# Tuning a minibinder against a bacterial tetratricopeptide repeat protein

Our target is a bacterial tetratricopeptide repeat protein: MRDDRLIEVVELLARGAWQEAHGIVQQDKSPEAAWLHGIVHTLEGDIENARHWYREANRTFPGAEAVQGEIATAREVLMAKDRHVE

Our starting minibinder is: SEETKREVLELKKRIFRLFLIALKQKEAGKKVTKTLYEDLLSSLKELLEVAPPDPKKAIAARELAKVVEAAIAGEITGKEAKKRMEEKLGEL

Modelled complex:
């Protein structure tokens, strides 16, 4: 259930639907949710807030220009985790 | 428990950092974003769920949540929200 929600978040982010993705990541305390939360704010253009959430995820913020690569990486990471959990 | 104490500390740090970001938005002459207020509110509600044992800290968290809700609803200005949060933040 949680992993399905975070996979949904990645799909929303890939479509640029960061407002909808924000509502989902707020409800999840995991480091993965914090990472996706940072991507939400990167797409929003709130870079200081994005840095905060990357810190919460224990990740280095790679800059706004890297956001599409981050979305692709997050999809790979979450899909790999989903296979291992199941 | 030790896990709960660690979670409470991390939530308090999150709330303080989000508040500092809101202050920086205000100092830059920007409107504090609704999403930042929503992140603050979510973190305050989470704090109340995890560790309600100190009545004074629980009251402070509830008062802060009310301030943030009022700001989200447009019932108070960002200036008033800042003032009220500054008065209560140290009580967490």
């Amino acid at each position: 259930m949680r992993d399905d929600r975070l996979i949904e978040v990645v799909e929303l982010l890939a479509r640029g639907a960061w407002q909808e993705a924000h509502g989902i990541v707020q409800q999840d305390k995991s480091p993965e949710a914090a990472w996706l939360h940072g991507i939400v704010h990167t797409l929003e253009g709130d870079i200081e807030n994005a840095r905060h959430w990357y810190r919460e995820a224990n990740r280095t913020f790679p800059g706004a220009e890297a956001v599409q690569g981050e979305i692709a990486t997050a999809r790979e990471v979450l899909m790999a985790k989903d296979r291992h959990v199941e | 428990s030790e896990e709960t104490k660690r979670e409470v500390l991390e939530l308090k740090k999150r709330i303080f950092r989000l508040f500092l970001i809101a202050l920086k938005q205000k100092e830059a002459g920007k409107k504090v974003t609704k999403t930042l207020y929503e992140d603050l509110l979510s973190s305050l509600k989470e704090l109340l769920e995890v560790a309600p044992p100190d009545p004074k800290k629980a009251i402070a968290a509830r008062e802060l949540a009310k301030v943030v809700e009022a700001a989200i609803a447009g019932e108070i200005t960002g200036k008033e929200a800042k003032k009220r949060m500054e008065e209560k933040l140290g009580e967490l």

However plausible they sound, all the structures and binding effects here are computed, not measured.

## 1. E38N

The predicted effect of E38N on binding is negative. We remove a negative charge from the binder's second helix, but neither version settles convincingly on the target, so we have no contacts to explain the drop. The starting design remains our running best.

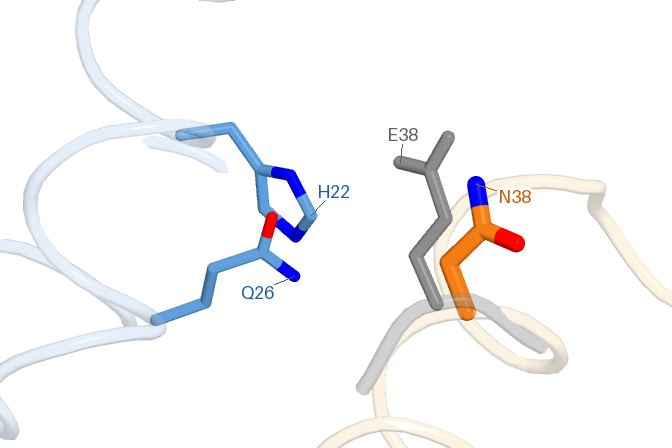
E38N near target His22 and Gln26, with the old side chain gray, the new one orange and target residues blue. The close-ups each come from a single predicted structure, whose polar contacts are dashed; the text counts only contacts that most of the models share.

## 2. L18F + Q25E

The computed binding verdict for L18F + Q25E: worsened. The first helix gains an aromatic ring and a negative charge. With the binder's placement still uncertain, we cannot say which matters, and we keep neither.

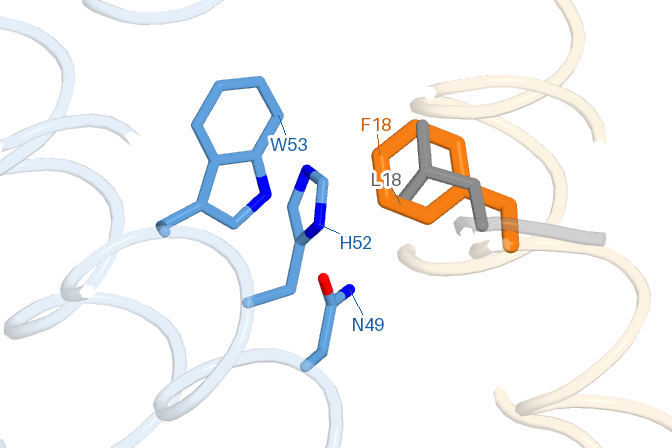
L18F with target Asn49, His52 and Trp53.

## 3. Q25K

Predicted affinity for the target after Q25K is improved. Now we have a credible complex, in which the new lysine forms salt bridges with target Asp46 and Glu48. A positive charge facing this acidic patch plausibly helps fix the binder in place, which would also make the previous candidate's glutamate a poor match. We carry Lys25 forward.

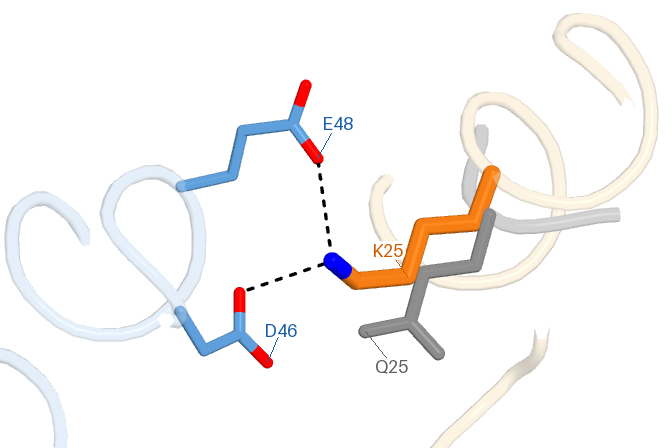
Q25K with target Asp46 and Glu48.

## 4. L40I

It seems that L40I, placed in the running best, is inconsequential for predicted binding. Neither leucine nor isoleucine at this second-helix position keeps steady contact with the target. Binder Ser42 gains a hydrogen bond to the backbone of target Gln26, without evident benefit. Leu40 stays.

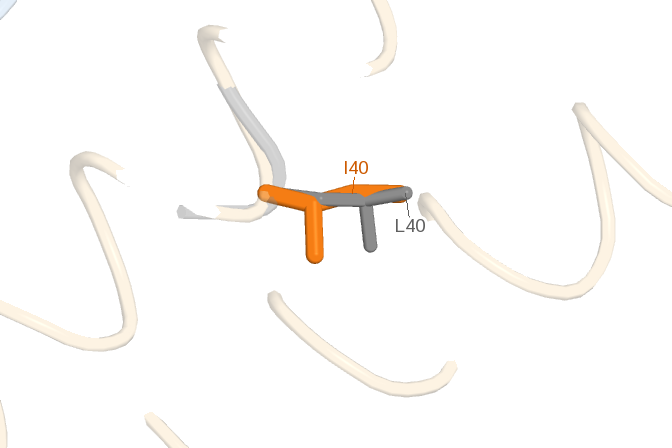
L40I, with no target residue close enough to draw.

## 5. D39T + E46P

We change the binder by D39T + E46P, and what follows in the model is severe impairment. Look at what these second-helix residues do in the running best. Asp39 hydrogen-bonds to target His22, Gln26, His37, His41, Asn49 and Trp53, while Glu46 forms a salt bridge with target Lys29.

The candidate has no dependable binding position. Threonine probably cannot sustain that network, and proline may disrupt the helix; either could be responsible. We discard both.

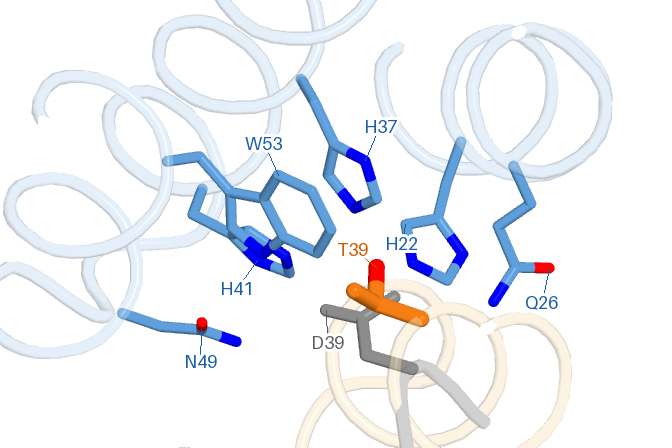
D39T, laid onto the earlier design's pose, with target His22, Gln26, His37, His41, Asn49 and Trp53.

## 6. L18R

The predicted effect of L18R on binding is strongly negative. Leu18, in the first helix, rests against target His52, and with arginine there the complex is no longer well defined. A long, charged side chain apparently cannot stand in for this compact hydrophobic one. We keep leucine.

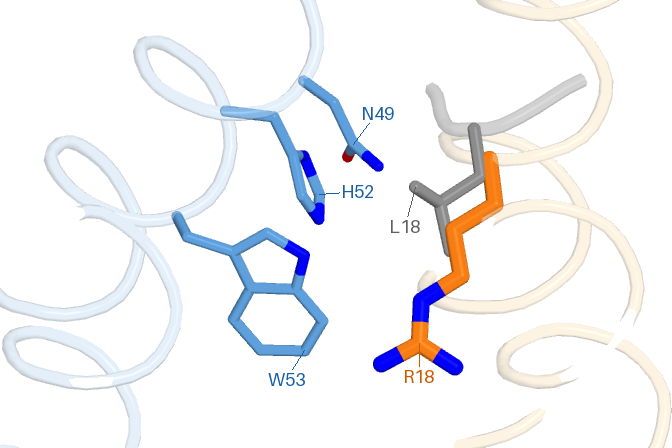
L18R with target Asn49, His52 and Trp53.

## 7. R17Q + E46D

The computed binding verdict for R17Q + E46D: improved. Binder Arg17, in the first helix, lies against target His52 but also close to the like charge of target Arg55. Glutamine keeps the histidine contact without that repulsion. Meanwhile, shortening binder Glu46 to aspartate gives up the salt bridge and leaves it just grazing target Lys29.

Relief of repulsion is the tempting explanation, but the changes come together, so we cannot assign credit. Both enter the running best.

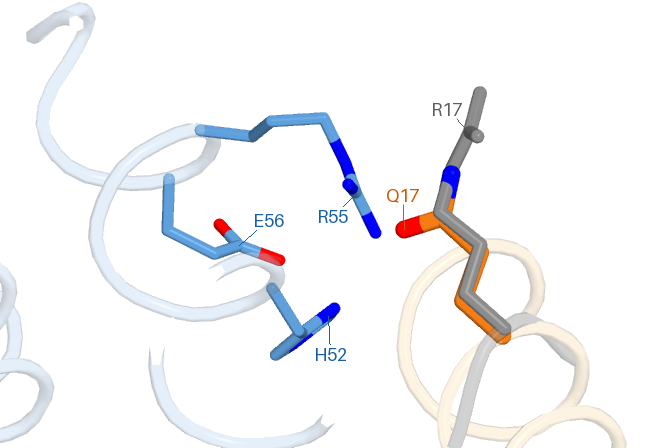
R17Q with target His52, Arg55 and Glu56.

## 8. D46L

Predicted affinity after D46L is improved. Where the binder's aspartate hardly reaches target Lys29, leucine nestles against it. Remember that much of a lysine side chain is hydrocarbon, so it can suit a nonpolar neighbor.

The gain may also reflect wider adjustments. Binder Arg14 now leans on target Glu56, Leu18 on Trp53 and Ser42 on Gln26, although binder Glu38 loses its hold on target His22. We carry Leu46 forward.

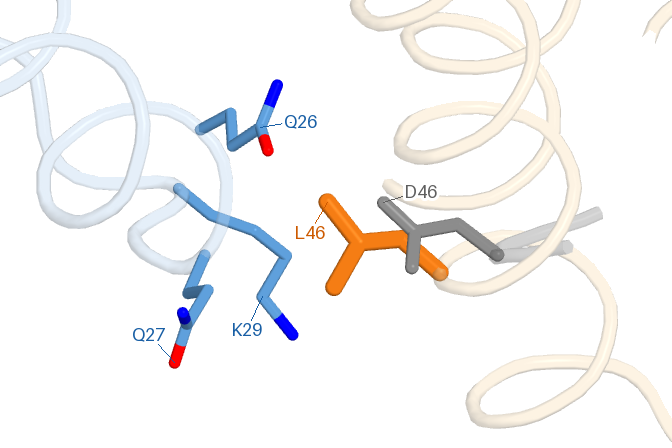
D46L with target Gln26, Gln27 and Lys29.

## 9. L36F

L36F, placed in the running best, seems unfavorable to predicted binding. Leu36, in the second helix, only brushes target Asn49, and phenylalanine makes fuller contact. But binder Gln17 loses its contact with target His52. Perhaps the bulky ring nudges the binder out of position, so we keep leucine.

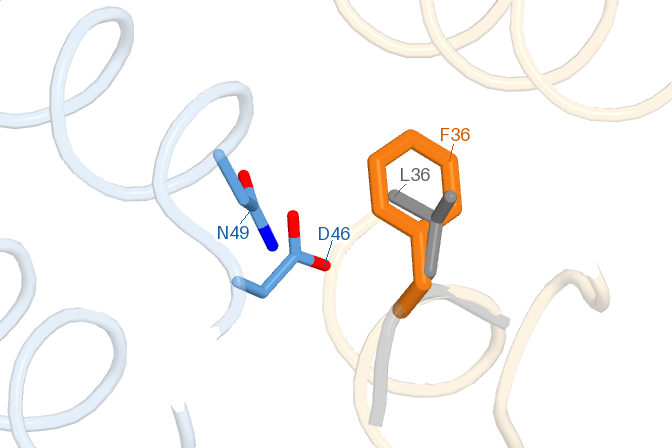
L36F with target Asp46 and Asn49.

## 10. L18A + T33I

We change the binder by L18A + T33I, and the predicted result is heavy impairment, with no reliable docking arrangement. Alanine is probably too short to replace Leu18 against target His52 and Trp53. Thr33, in a binder loop, only skims target Glu44 and Asp46. That makes losing the leucine the likelier cause, though this pair cannot prove it. Neither change stays.

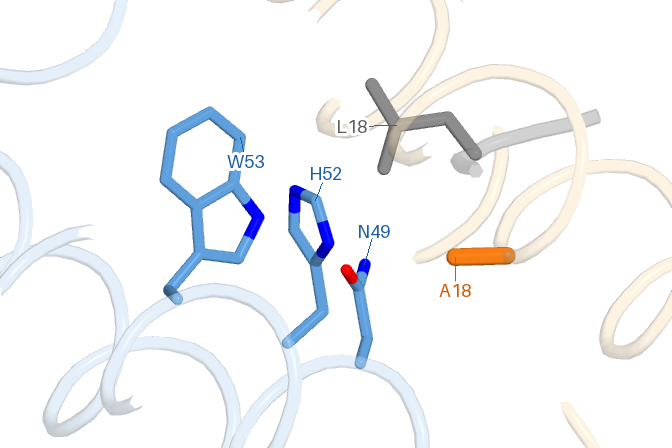
L18A, laid onto the earlier design's pose, with target Asn49, His52 and Trp53.

## 11. T35V

The predicted effect of T35V on binding is strongly negative. Thr35, in the second helix, sits against target His22 and Glu44 and hydrogen-bonds to that glutamate. Valine has nearly the same shape but no hydroxyl: it touches target Trp18 and His22 and loses Glu44. We can infer that the hydrogen bond is worth much more than the new nonpolar contact. Threonine stays.

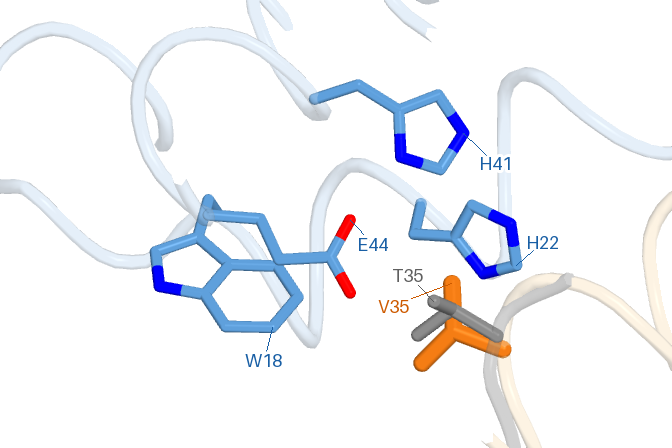
T35V with target Trp18, His22, His41 and Glu44.

## 12. D39H

The computed binding verdict for D39H: much worsened. In the running best, Asp39 hydrogen-bonds to target His22, His37, His41, Asn49 and Trp53. With histidine, the model cannot place the binder with assurance. The ring can form hydrogen bonds, but it is bulkier and lacks the negative charge, probably a poor fit among these donors. We keep aspartate.

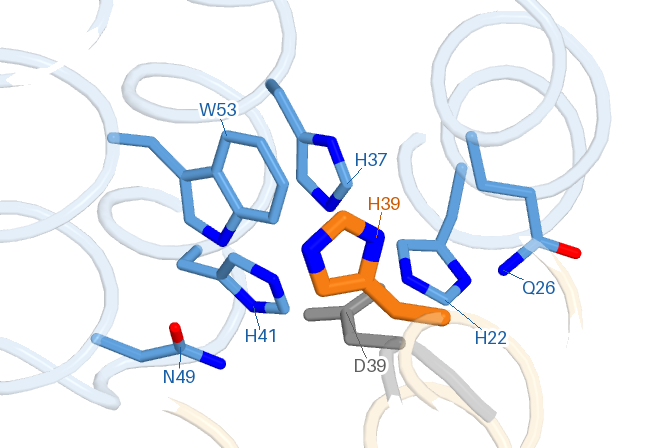
D39H, laid onto the earlier design's pose, with target His22, Gln26, His37, His41, Asn49 and Trp53.

## 13. E7K + S42Q

Predicted affinity after E7K + S42Q is reduced. Binder position 7, in the first helix, scarcely meets target Lys29 with either charge, and position 42 lies against target Gln26 as either serine or glutamine. Elsewhere, binder Leu18 loses target Trp53. That loss may matter, but we cannot trace it to either change, and we drop both.

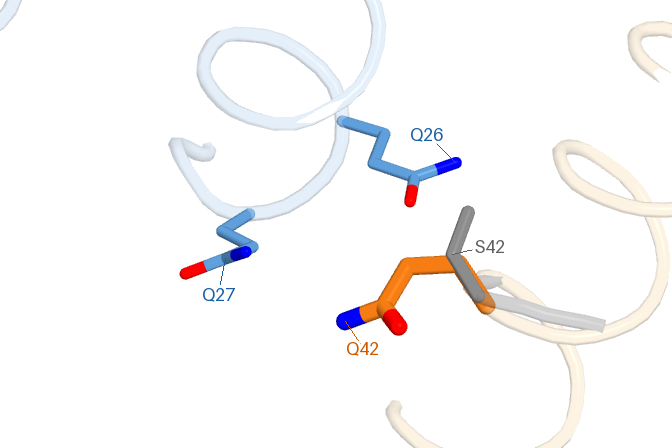
S42Q with target Gln26 and Gln27.

## 14. D39K

It seems that D39K, placed in the running best, is highly unfavorable to predicted binding. No trustworthy complex emerges. We have replaced a short hydrogen-bond acceptor with a long, positive donor, which presumably cannot satisfy the target's histidines, Asn49 and Trp53. Asp39 stays.

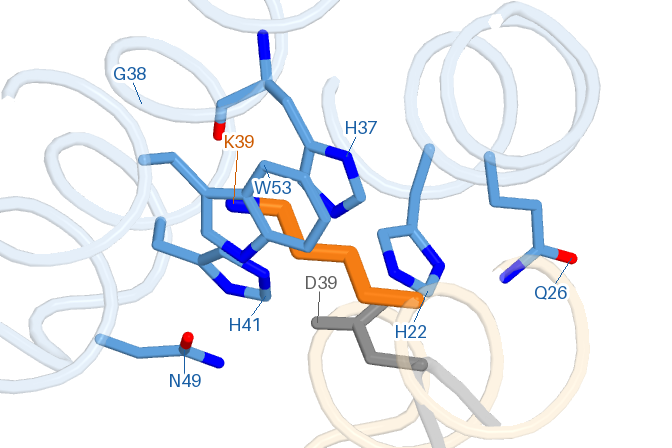
D39K, laid onto the earlier design's pose, with target residues including His22, His37, His41 and Trp53.

## 15. D39E

We change the binder by D39E, and what follows is a large predicted impairment. Glutamate preserves the charge and adds just one methylene, yet the binder again has no settled position. So charge alone appears insufficient: the carboxylate probably has to meet the histidine cluster at aspartate's reach. The running best stands.

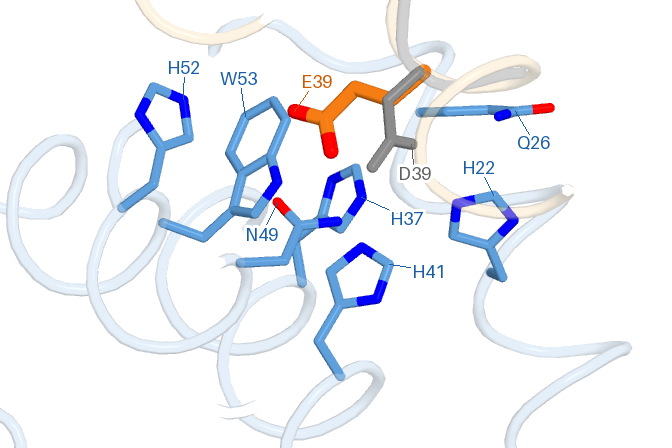
D39E, laid onto the earlier design's pose, with target residues including His22, His37, His41 and Trp53.

## 16. Q17D + I21T

The predicted effect of Q17D + I21T on binding is neutral. Both first-helix residues give up target His52: Asp17 sits near the like charge of target Glu56, and Thr21 meets target Glu48 instead.

Elsewhere, binder Thr33 gains a hydrogen bond to target Asp46, while binder Leu46 and Val50 gain contacts with target Gln27 and Lys29, respectively. Gains and losses may cancel. We adopt neither change.

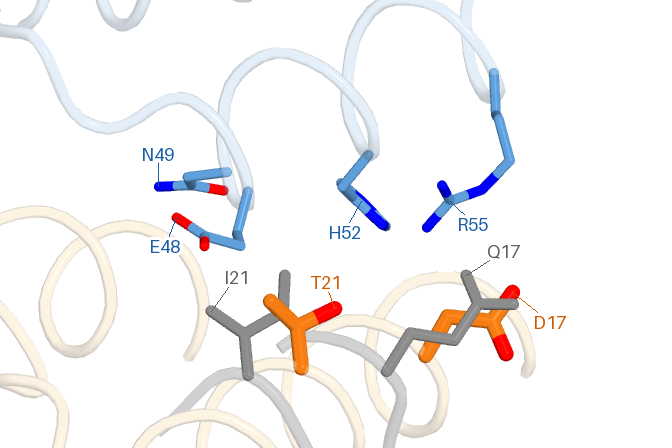
Q17D + I21T with target Glu48, Asn49, His52 and Arg55.

## 17. A81G

The computed binding verdict for A81G: improved. Position 81 is in the binder's fourth helix, and neither alanine nor glycine there has lasting contact with the target. The contacts do not explain this gain. We keep the change.

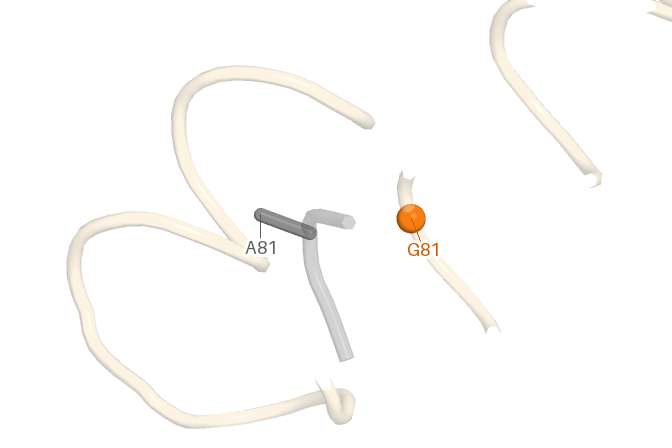
A81G, with the old binder laid onto the new pose and no target residue close enough to draw.

## What this target wants

Our best design overall carries R17Q + Q25K + E46L + A81G. Its predicted binding is far better than the start's, and its modelled interface is well defined.

Here is its sequence: SEETKREVLELKKRIFQLFLIALKKKEAGKKVTKTLYEDLLSSLKLLLEVAPPDPKKAIAARELAKVVEAAIAGEITGKEGKKRMEEKLGEL

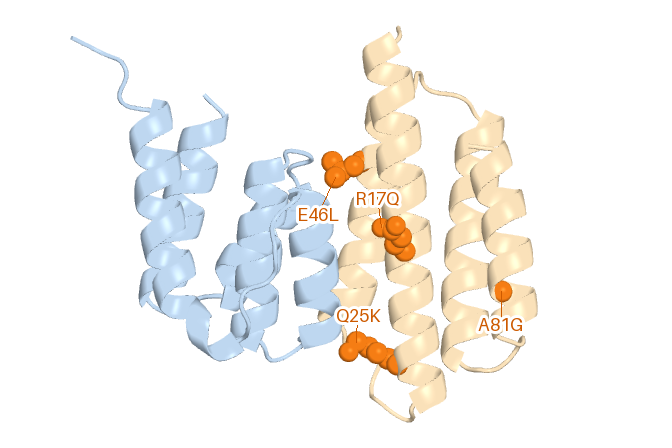
The final complex, with the target pale blue, the binder pale orange and side chains that differ from the start as orange spheres.

On the binder's second helix, the predictions favor aspartate specifically at position 39, hydrogen-bonded to target His22, His37 and His41 and resting against Trp53. They favor threonine at 35, offering its hydroxyl to target Glu44, and leucine at 46, against target Gln27 and Lys29. Binder Ser42 adds a contact with target Gln26.

On the first helix, they favor lysine at 25, facing target Asp46 and Glu48, and a medium-sized hydrophobic leucine at 18, against target His52 and Trp53. Binder Gln17 and Ile21 also meet His52, though they can be exchanged together without predicted cost, and binder Arg14 forms a salt bridge with target Glu56. Away from the interface, glycine at 81 is favored for reasons we cannot see.

The predictions argue against replacing Asp39, even with glutamate, removing the hydroxyl at 35, putting arginine at 18 or enlarging 36 to phenylalanine. More tentatively, they suggest avoiding a positive charge at 17, beside target Arg55.